# Side-chain swaps in a nanobody against microsporidian ECU08_1425

The target was the ECU08_1425 protein from Microsporidia, in a sequence that may represent just one domain. Its site was a surface of strands and neighbouring loops, with charged and hydrophobic side chains close together.

Target sequence: MLRLLDIPVEGRTVYSFGKVRDKLENGKYEVSFREKTIIITTDRRLSIGSWIRMYGTFKSGVLRTIFVGELDGVDINLLEKAVRYVACRRKI

The binder was a 124-residue nanobody (VHH). Both chains were numbered sequentially, with no antibody numbering scheme.

Starting nanobody: EVQLVESGGGLVRAGGSLRLSCAASLRPRSGSEYRIGWFRQDPGKEREFVAAIGVSSDGTSYPDSVKGRFTISKDNARNAVYLQMNNLKPEDTAVYYCAVRRYAPGSYYVTFYWGQGTQVTVSS

Nothing was tested at the bench, and every structure and change in binding described here was a computed prediction.

In the starting complex, binder R35 in CDR1 and R101 in CDR3 formed salt bridges with target D22, and R101 also paired with target E30. CDR3 extended across target L24, T37 and I39 to a patch around P8 and F58, while the binder's framework met target R21 and I48. Each variant carried one swap in the nanobody and was compared with the parent sequence, meaning the best design up to that point.

## The CDR3 loop and the start of CDR2

S107K, in CDR3, was predicted to be advantageous. The serine had only grazed target G61, and the lysine did the same. A long, charged side chain generally suits an exposed position, but no new salt bridge appeared, and the contacts did not explain the gain. K107 became part of the parent sequence.

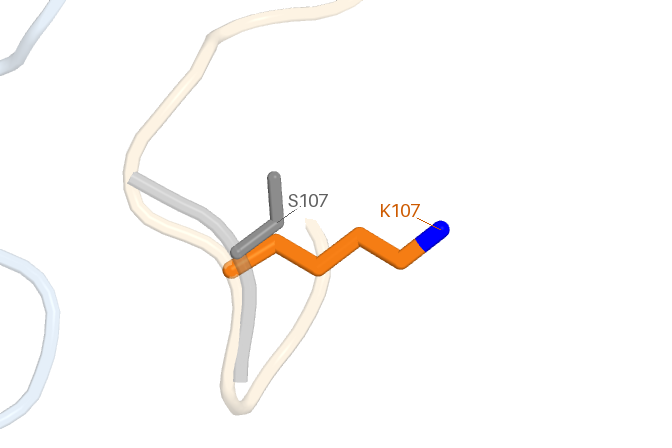
S107K, with the old side chain in gray and the new one in orange; target residues, blue in these close-ups, were too distant to be drawn here. Here and below, any dashes link polar atoms that lie close in one sampled model; the description keeps to bonds found in a majority of the models.

A52L, in CDR2, was predicted to be severely damaging. The alanine had made marginal contact with target D22, and with leucine the complex could not be modelled reliably. The larger hydrophobic group probably crowded the aspartate and the binder residues that bonded to it. A52 stayed.

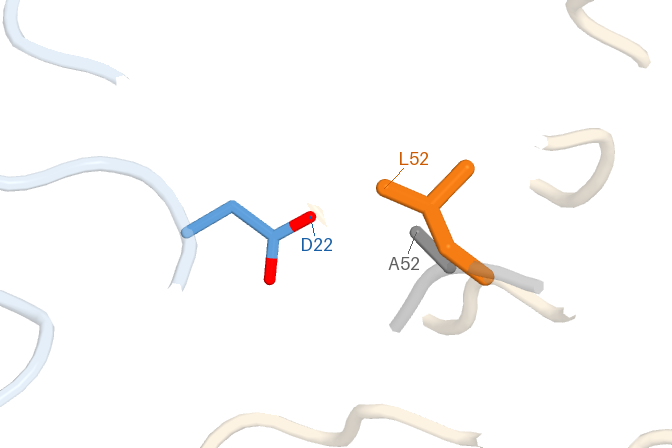
A52L beside target D22.

Back in CDR3, K107T was predicted to be very damaging. Threonine brushed target G61 just as lysine had, so the contacts again offered no explanation. Its branching close to the backbone may have suited the loop less well than unbranched serine or lysine. K107 was retained.

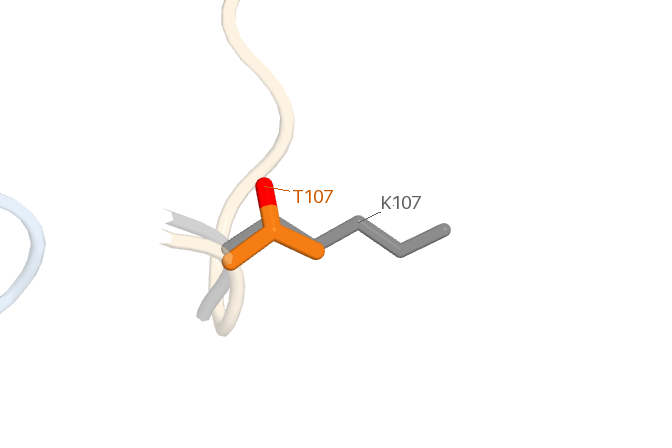
K107T, with no target residue near enough to draw.

## CDR3 against the target's strands and loops

For F112Y, late in CDR3, the prediction was advantageous. Phenylalanine had rested against target T37, whereas tyrosine hydrogen-bonded to target R21 and E30. A hydroxyl can both donate and accept hydrogen bonds, which plausibly suited this pair of opposite charges.

The interface also shifted elsewhere. Binder E33 gained contacts with target L24 and E25, including a hydrogen bond to the E25 backbone. Binder E46 and R47 lost their bonds to target R21, and binder R101 lost some packing against target E30. Y112 was carried forward.

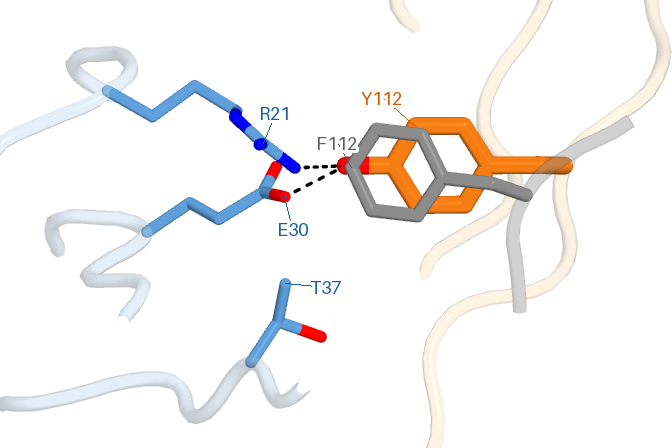
F112Y among target R21, E30 and T37.

Y108M, also in CDR3, was predicted to be strongly damaging. The tyrosine had nestled among target P8, E10, F58, G61 and V62, hydrogen-bonding to E10 and to the backbone of K59, S60 and G61. Methionine kept only the packing with P8, E10 and G61. Binder V110 gained contact with target T37, but binder E33 lost its hold on target L24 and E25. A flexible chain seemed a poor substitute for the broad ring, and Y108 remained.

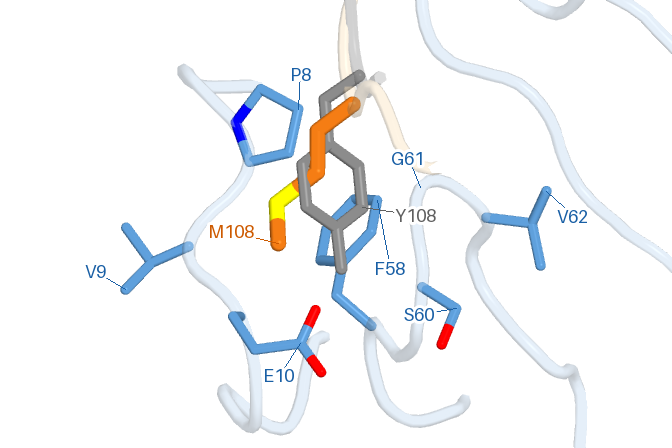
Y108M with target P8, E10, F58, V62 and their neighbours.

## Around target D22 and E30

The CDR2 swap S61T was predicted to be advantageous. Serine had hydrogen-bonded to target D22 and touched target I48. Threonine preserved the hydrogen bond and leaned against target K23 instead, while binder R101 lost some packing with D22. The extra methyl group may have improved the local fit while keeping a short hydroxyl-bearing side chain next to the aspartate. T61 joined the parent sequence.

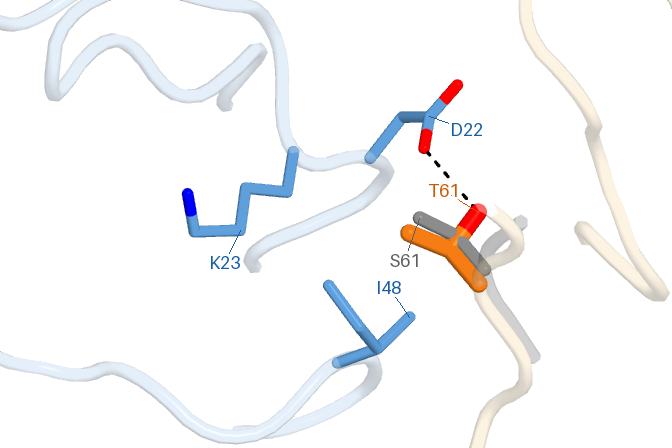
S61T near target D22, K23 and I48.

T61Y was predicted to be highly damaging. Where threonine had engaged target D22 and K23, tyrosine left the nanobody without a dependable placement. Both residues have a hydroxyl, but tyrosine holds it at the far end of a large ring, probably too far out for the same bond and too bulky for the space. T61 was kept.

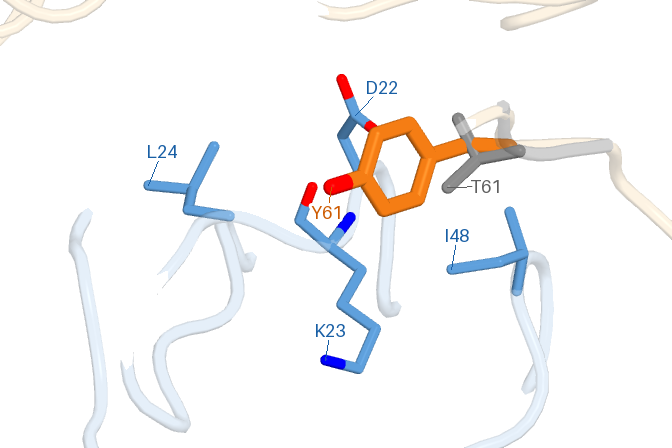
T61Y laid onto the parent pose, with target D22, K23, L24 and I48.

Y103L, in CDR3, was predicted to be severely damaging. The tyrosine had lain against target L24, E30 and I39 and hydrogen-bonded to E30, matching a surface that was partly hydrophobic and partly acidic. No trustworthy complex emerged with leucine. The swap removed the ring and the hydroxyl together, so either loss could have been responsible. Y103 stayed.

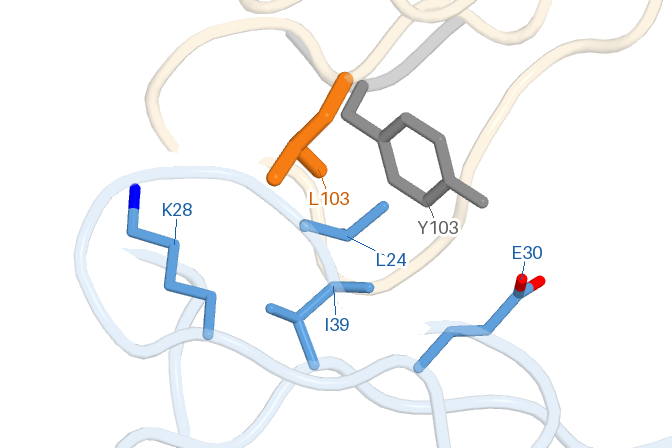
Y103L facing target L24, K28, E30 and I39.

A52V was predicted to be very damaging as well. Alanine's slight contact with target D22 gave way to an uncertain binding mode. Valine is smaller than leucine, yet even two added carbons appeared to be more than this position could hold, and the parent sequence kept its alanine.

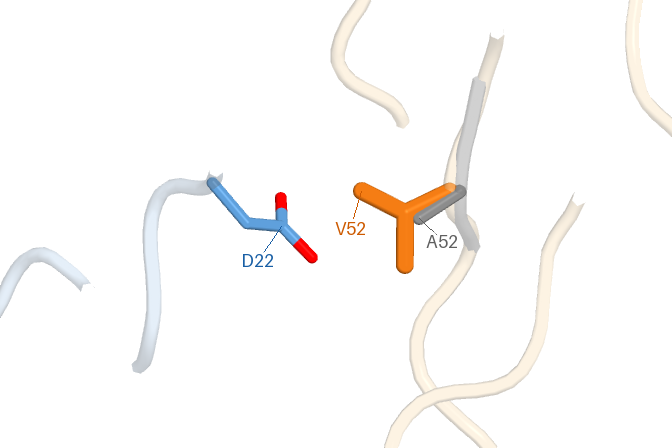
A52V superimposed on the parent pose, next to target D22.

With Y112L, the predicted effect was strongly damaging. Leucine could not make the tyrosine's hydrogen bonds to target R21 and E30, and the binder's position became unreliable. Phenylalanine had also lacked a hydroxyl but had supported a defined complex in earlier parent sequences. This suggested that the ring mattered in itself, with the hydroxyl adding a further benefit. Y112 remained.

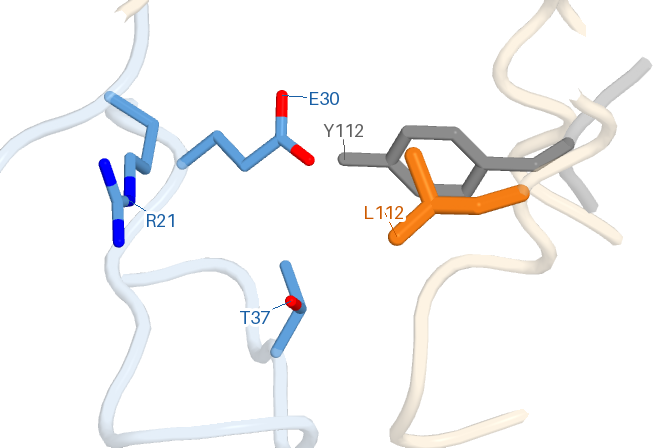
Y112L with target R21, E30 and T37.

## The patch at target P8 and F58, and the CDR2 loop

Y108F was predicted to be tolerated, with essentially no change in binding. Phenylalanine gave up all of the tyrosine's hydrogen bonds, but it kept the packing with target P8, E10, F58, G61 and V62 and added K59. Set beside the methionine variant, this implied that the ring supplied most of the benefit here, however convincing the hydrogen bonds had looked. With no clear gain, the parent sequence kept Y108.

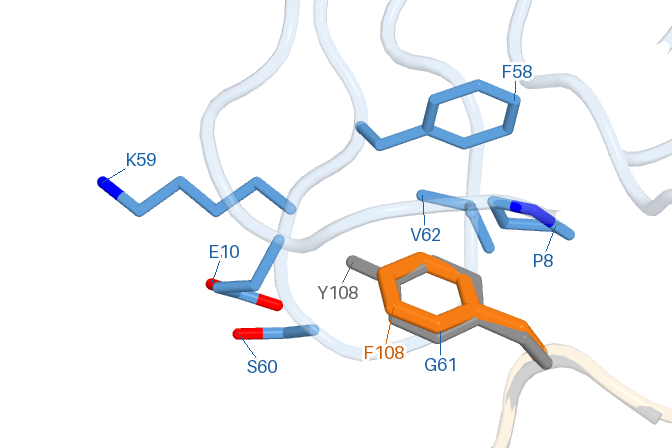
Y108F among target P8, E10, F58, K59, S60, G61 and V62.

A52K was predicted to be severely damaging. Alanine had sat just within reach of target D22, so a lysine could in principle have formed a salt bridge, but no credible arrangement of the two proteins was found. Leucine, valine and lysine differ in shape and charge, making their added size the likeliest common cause. Binder R35 and R101 also already provided positive partners for D22. A52 was retained.

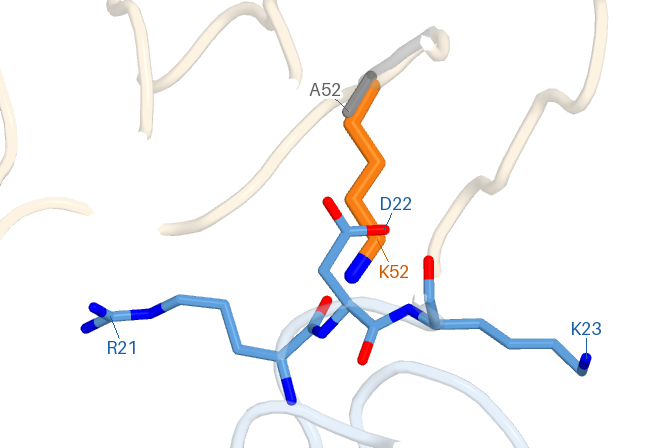
A52K laid onto the parent pose, with target R21, D22 and K23.

Y108V was predicted to be damaging. Of the tyrosine's many partners, valine reached only target P8. Binder E33 again lost its contacts with target L24 and E25, while binder R35 gained packing with target D22. Valine was presumably too short to span the patch, although the contacts did not explain why it fared less badly than methionine. The swap was dropped.

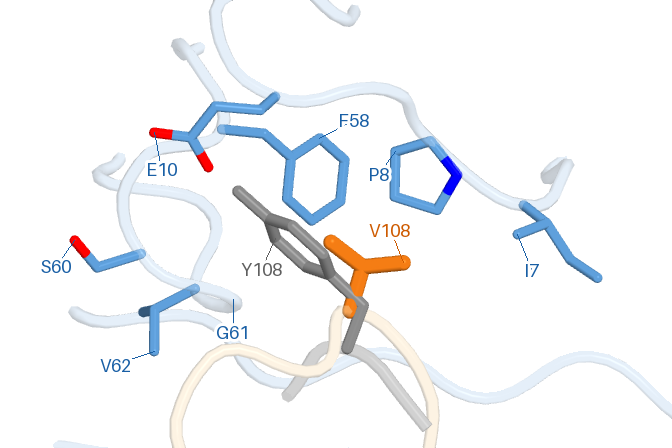
Y108V with nearby target residues including P8, E10, F58 and V62.

In CDR2, S56N was predicted to be tolerated and left binding about where it was. Neither serine nor asparagine made a lasting contact with the target, consistent with a neutral exchange of small polar residues away from the binding surface. S56 stayed.

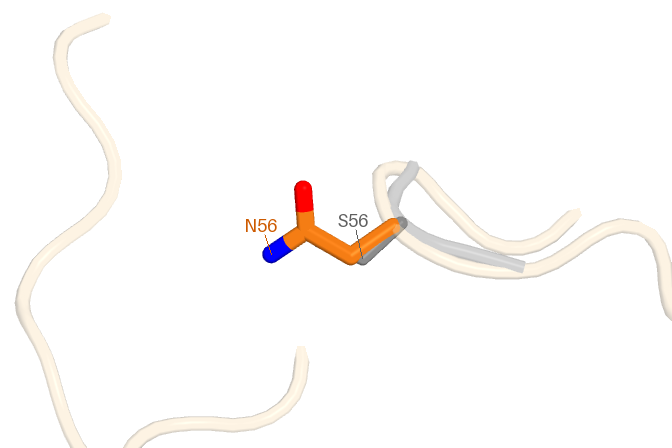
S56N, with no target residue close enough to show.

The prediction for Y108R was damaging. Arginine touched target I7 and F58 but lost the tyrosine's other packing and its hydrogen bonds, and it formed no salt bridge with target E10. Its length and flat charged tip apparently could not replace an aromatic ring against the proline, glycine and valine of this patch. Y108 was kept.

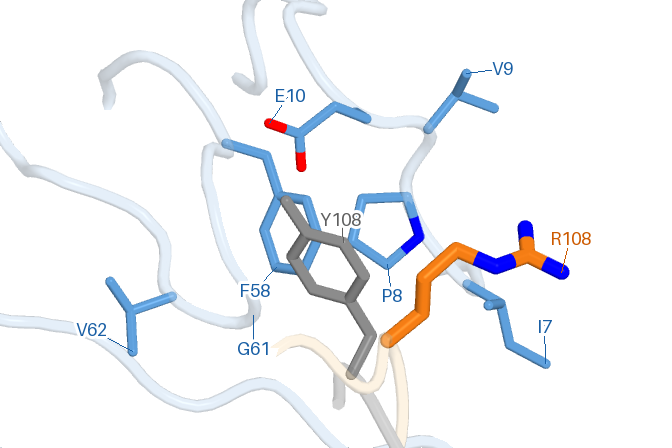
Y108R near target I7, P8, E10, F58 and V62.

## CDR3 and CDR1 along the target's 58–62 segment and L24

G106L, in CDR3, was predicted to be highly damaging. Glycine had skimmed target S60 and G61, and with leucine the model settled on no reliable complex. A side chain here may have collided with that target loop, or the binder may have needed a backbone bend that glycine adopts most easily. G106 remained.

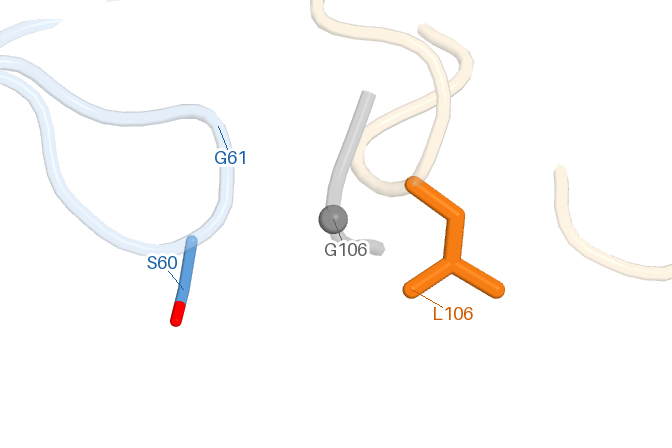
G106L beside target S60 and G61.

Y103K was predicted to be strongly damaging. The tyrosine's packing against target L24, E30 and I39 and its hydrogen bond to E30 were replaced by a poorly defined interface. Lysine offered a charge complementary to E30, and leucine had offered hydrophobic bulk, but neither sufficed. The position seemed to need a broad ring, perhaps along with its hydroxyl, and Y103 was retained.

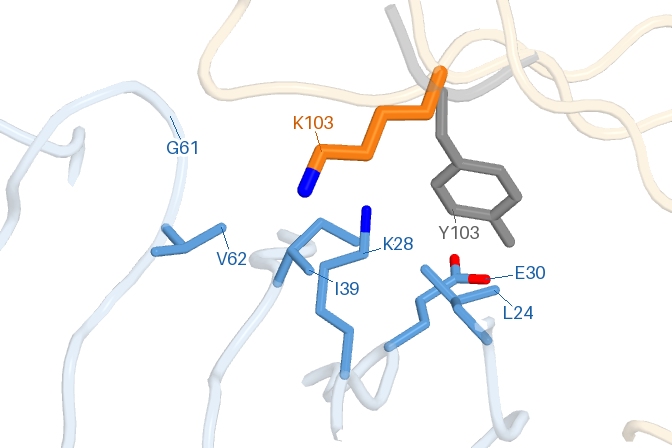
Y103K overlaid on the parent pose, with target residues including L24, K28, E30 and I39.

The CDR1 swap E33M was predicted to be damaging. Glutamate had touched target L24 and E25, hydrogen-bonded to the E25 backbone and formed a salt bridge with target K28, though it also lay close to the like charge of E25. Methionine removed that possible repulsion but kept only the L24 contact. Binder S57 lost a hydrogen bond to target E25, and binder R35 traded packing with target L24 for packing with D22. The glutamate's polar bonds appeared to outweigh the nearby negative charge, so E33 stayed.

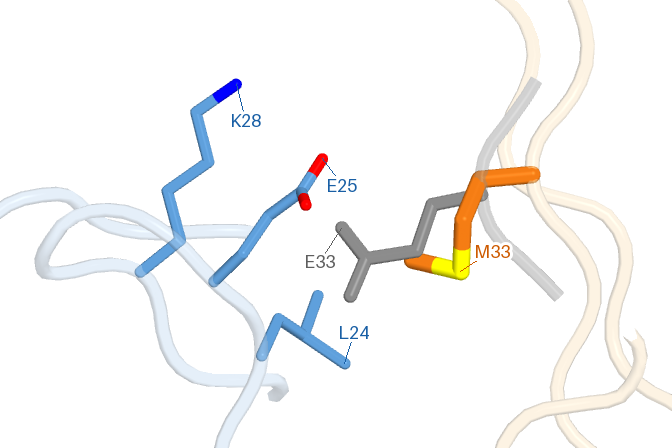
E33M with target L24, E25 and K28.

G106Y was predicted to be severely damaging. As with leucine, replacing the glycine that had lightly met target S60 and G61 left the binder's placement in doubt. Both results fitted either a lack of room or a need for glycine's backbone freedom, and they could not distinguish the two. G106 was kept.

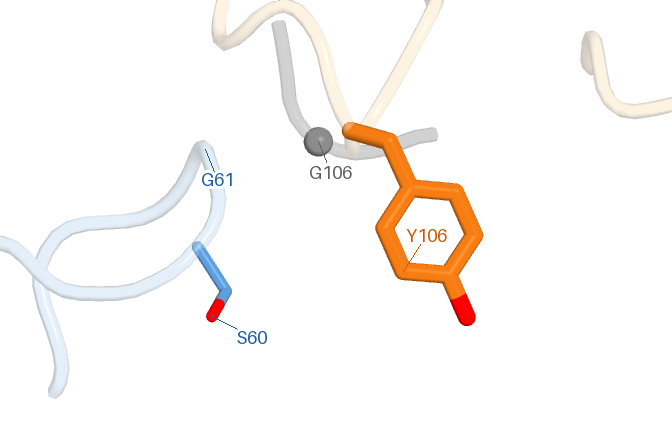
G106Y laid onto the parent pose, next to target S60 and G61.

## The whole complex

The best design carried S61T+S107K+F112Y. It was predicted to bind far better than the starting nanobody, and its interface was modelled with confidence.

Final nanobody: EVQLVESGGGLVRAGGSLRLSCAASLRPRSGSEYRIGWFRQDPGKEREFVAAIGVSSDGTTYPDSVKGRFTISKDNARNAVYLQMNNLKPEDTAVYYCAVRRYAPGKYYVTYYWGQGTQVTVSS

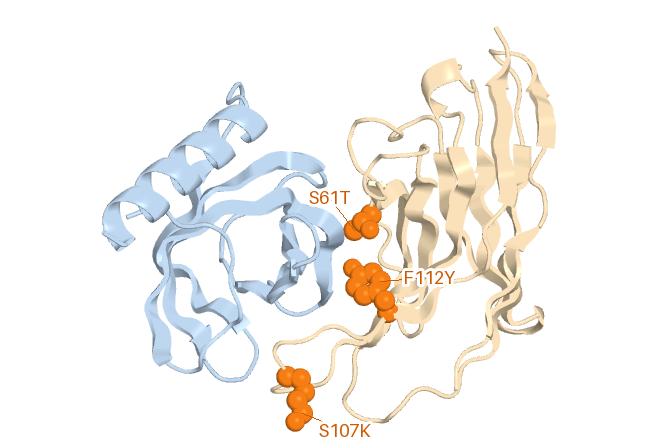
The final complex, with the target in pale blue, the binder in pale orange and the side chains that differ from the start as orange spheres.

## What this target wants from a binder

The predictions favored three aromatic side chains in CDR3. Binder Y103 covered target L24 and I39 while bonding to E30. At binder 112, tyrosine was preferred, its hydroxyl linking target R21 and E30. Binder 108 needed a ring against target P8, F58 and V62, and tyrosine and phenylalanine served about equally well.

Around target D22, the predictions favored small residues: alanine at binder 52 and a short hydroxyl-bearing side chain at 61, with threonine ahead of serine. They also favored glycine at binder 106, glutamate at 33 facing target K28, and lysine at 107, the last for reasons the contacts left open. Binder 56 accepted either serine or asparagine.

Binder R35 and R101 supplied salt bridges to target D22, with R101 also reaching E30. Binder F39 and F49 lay against target R21, F49 and P63 against I48, and V110 against I39, while binder E46 paired with target R34. These positions were never varied, so their importance could only be inferred from the structure.

The changes predicted to weaken binding were added bulk at binder 52 or 106, a large ring at 61, threonine at 107, methionine at 33, and non-aromatic replacements at 103, 108 or 112. Placing a positive charge near an acidic target residue did not make up for a poor fit in shape.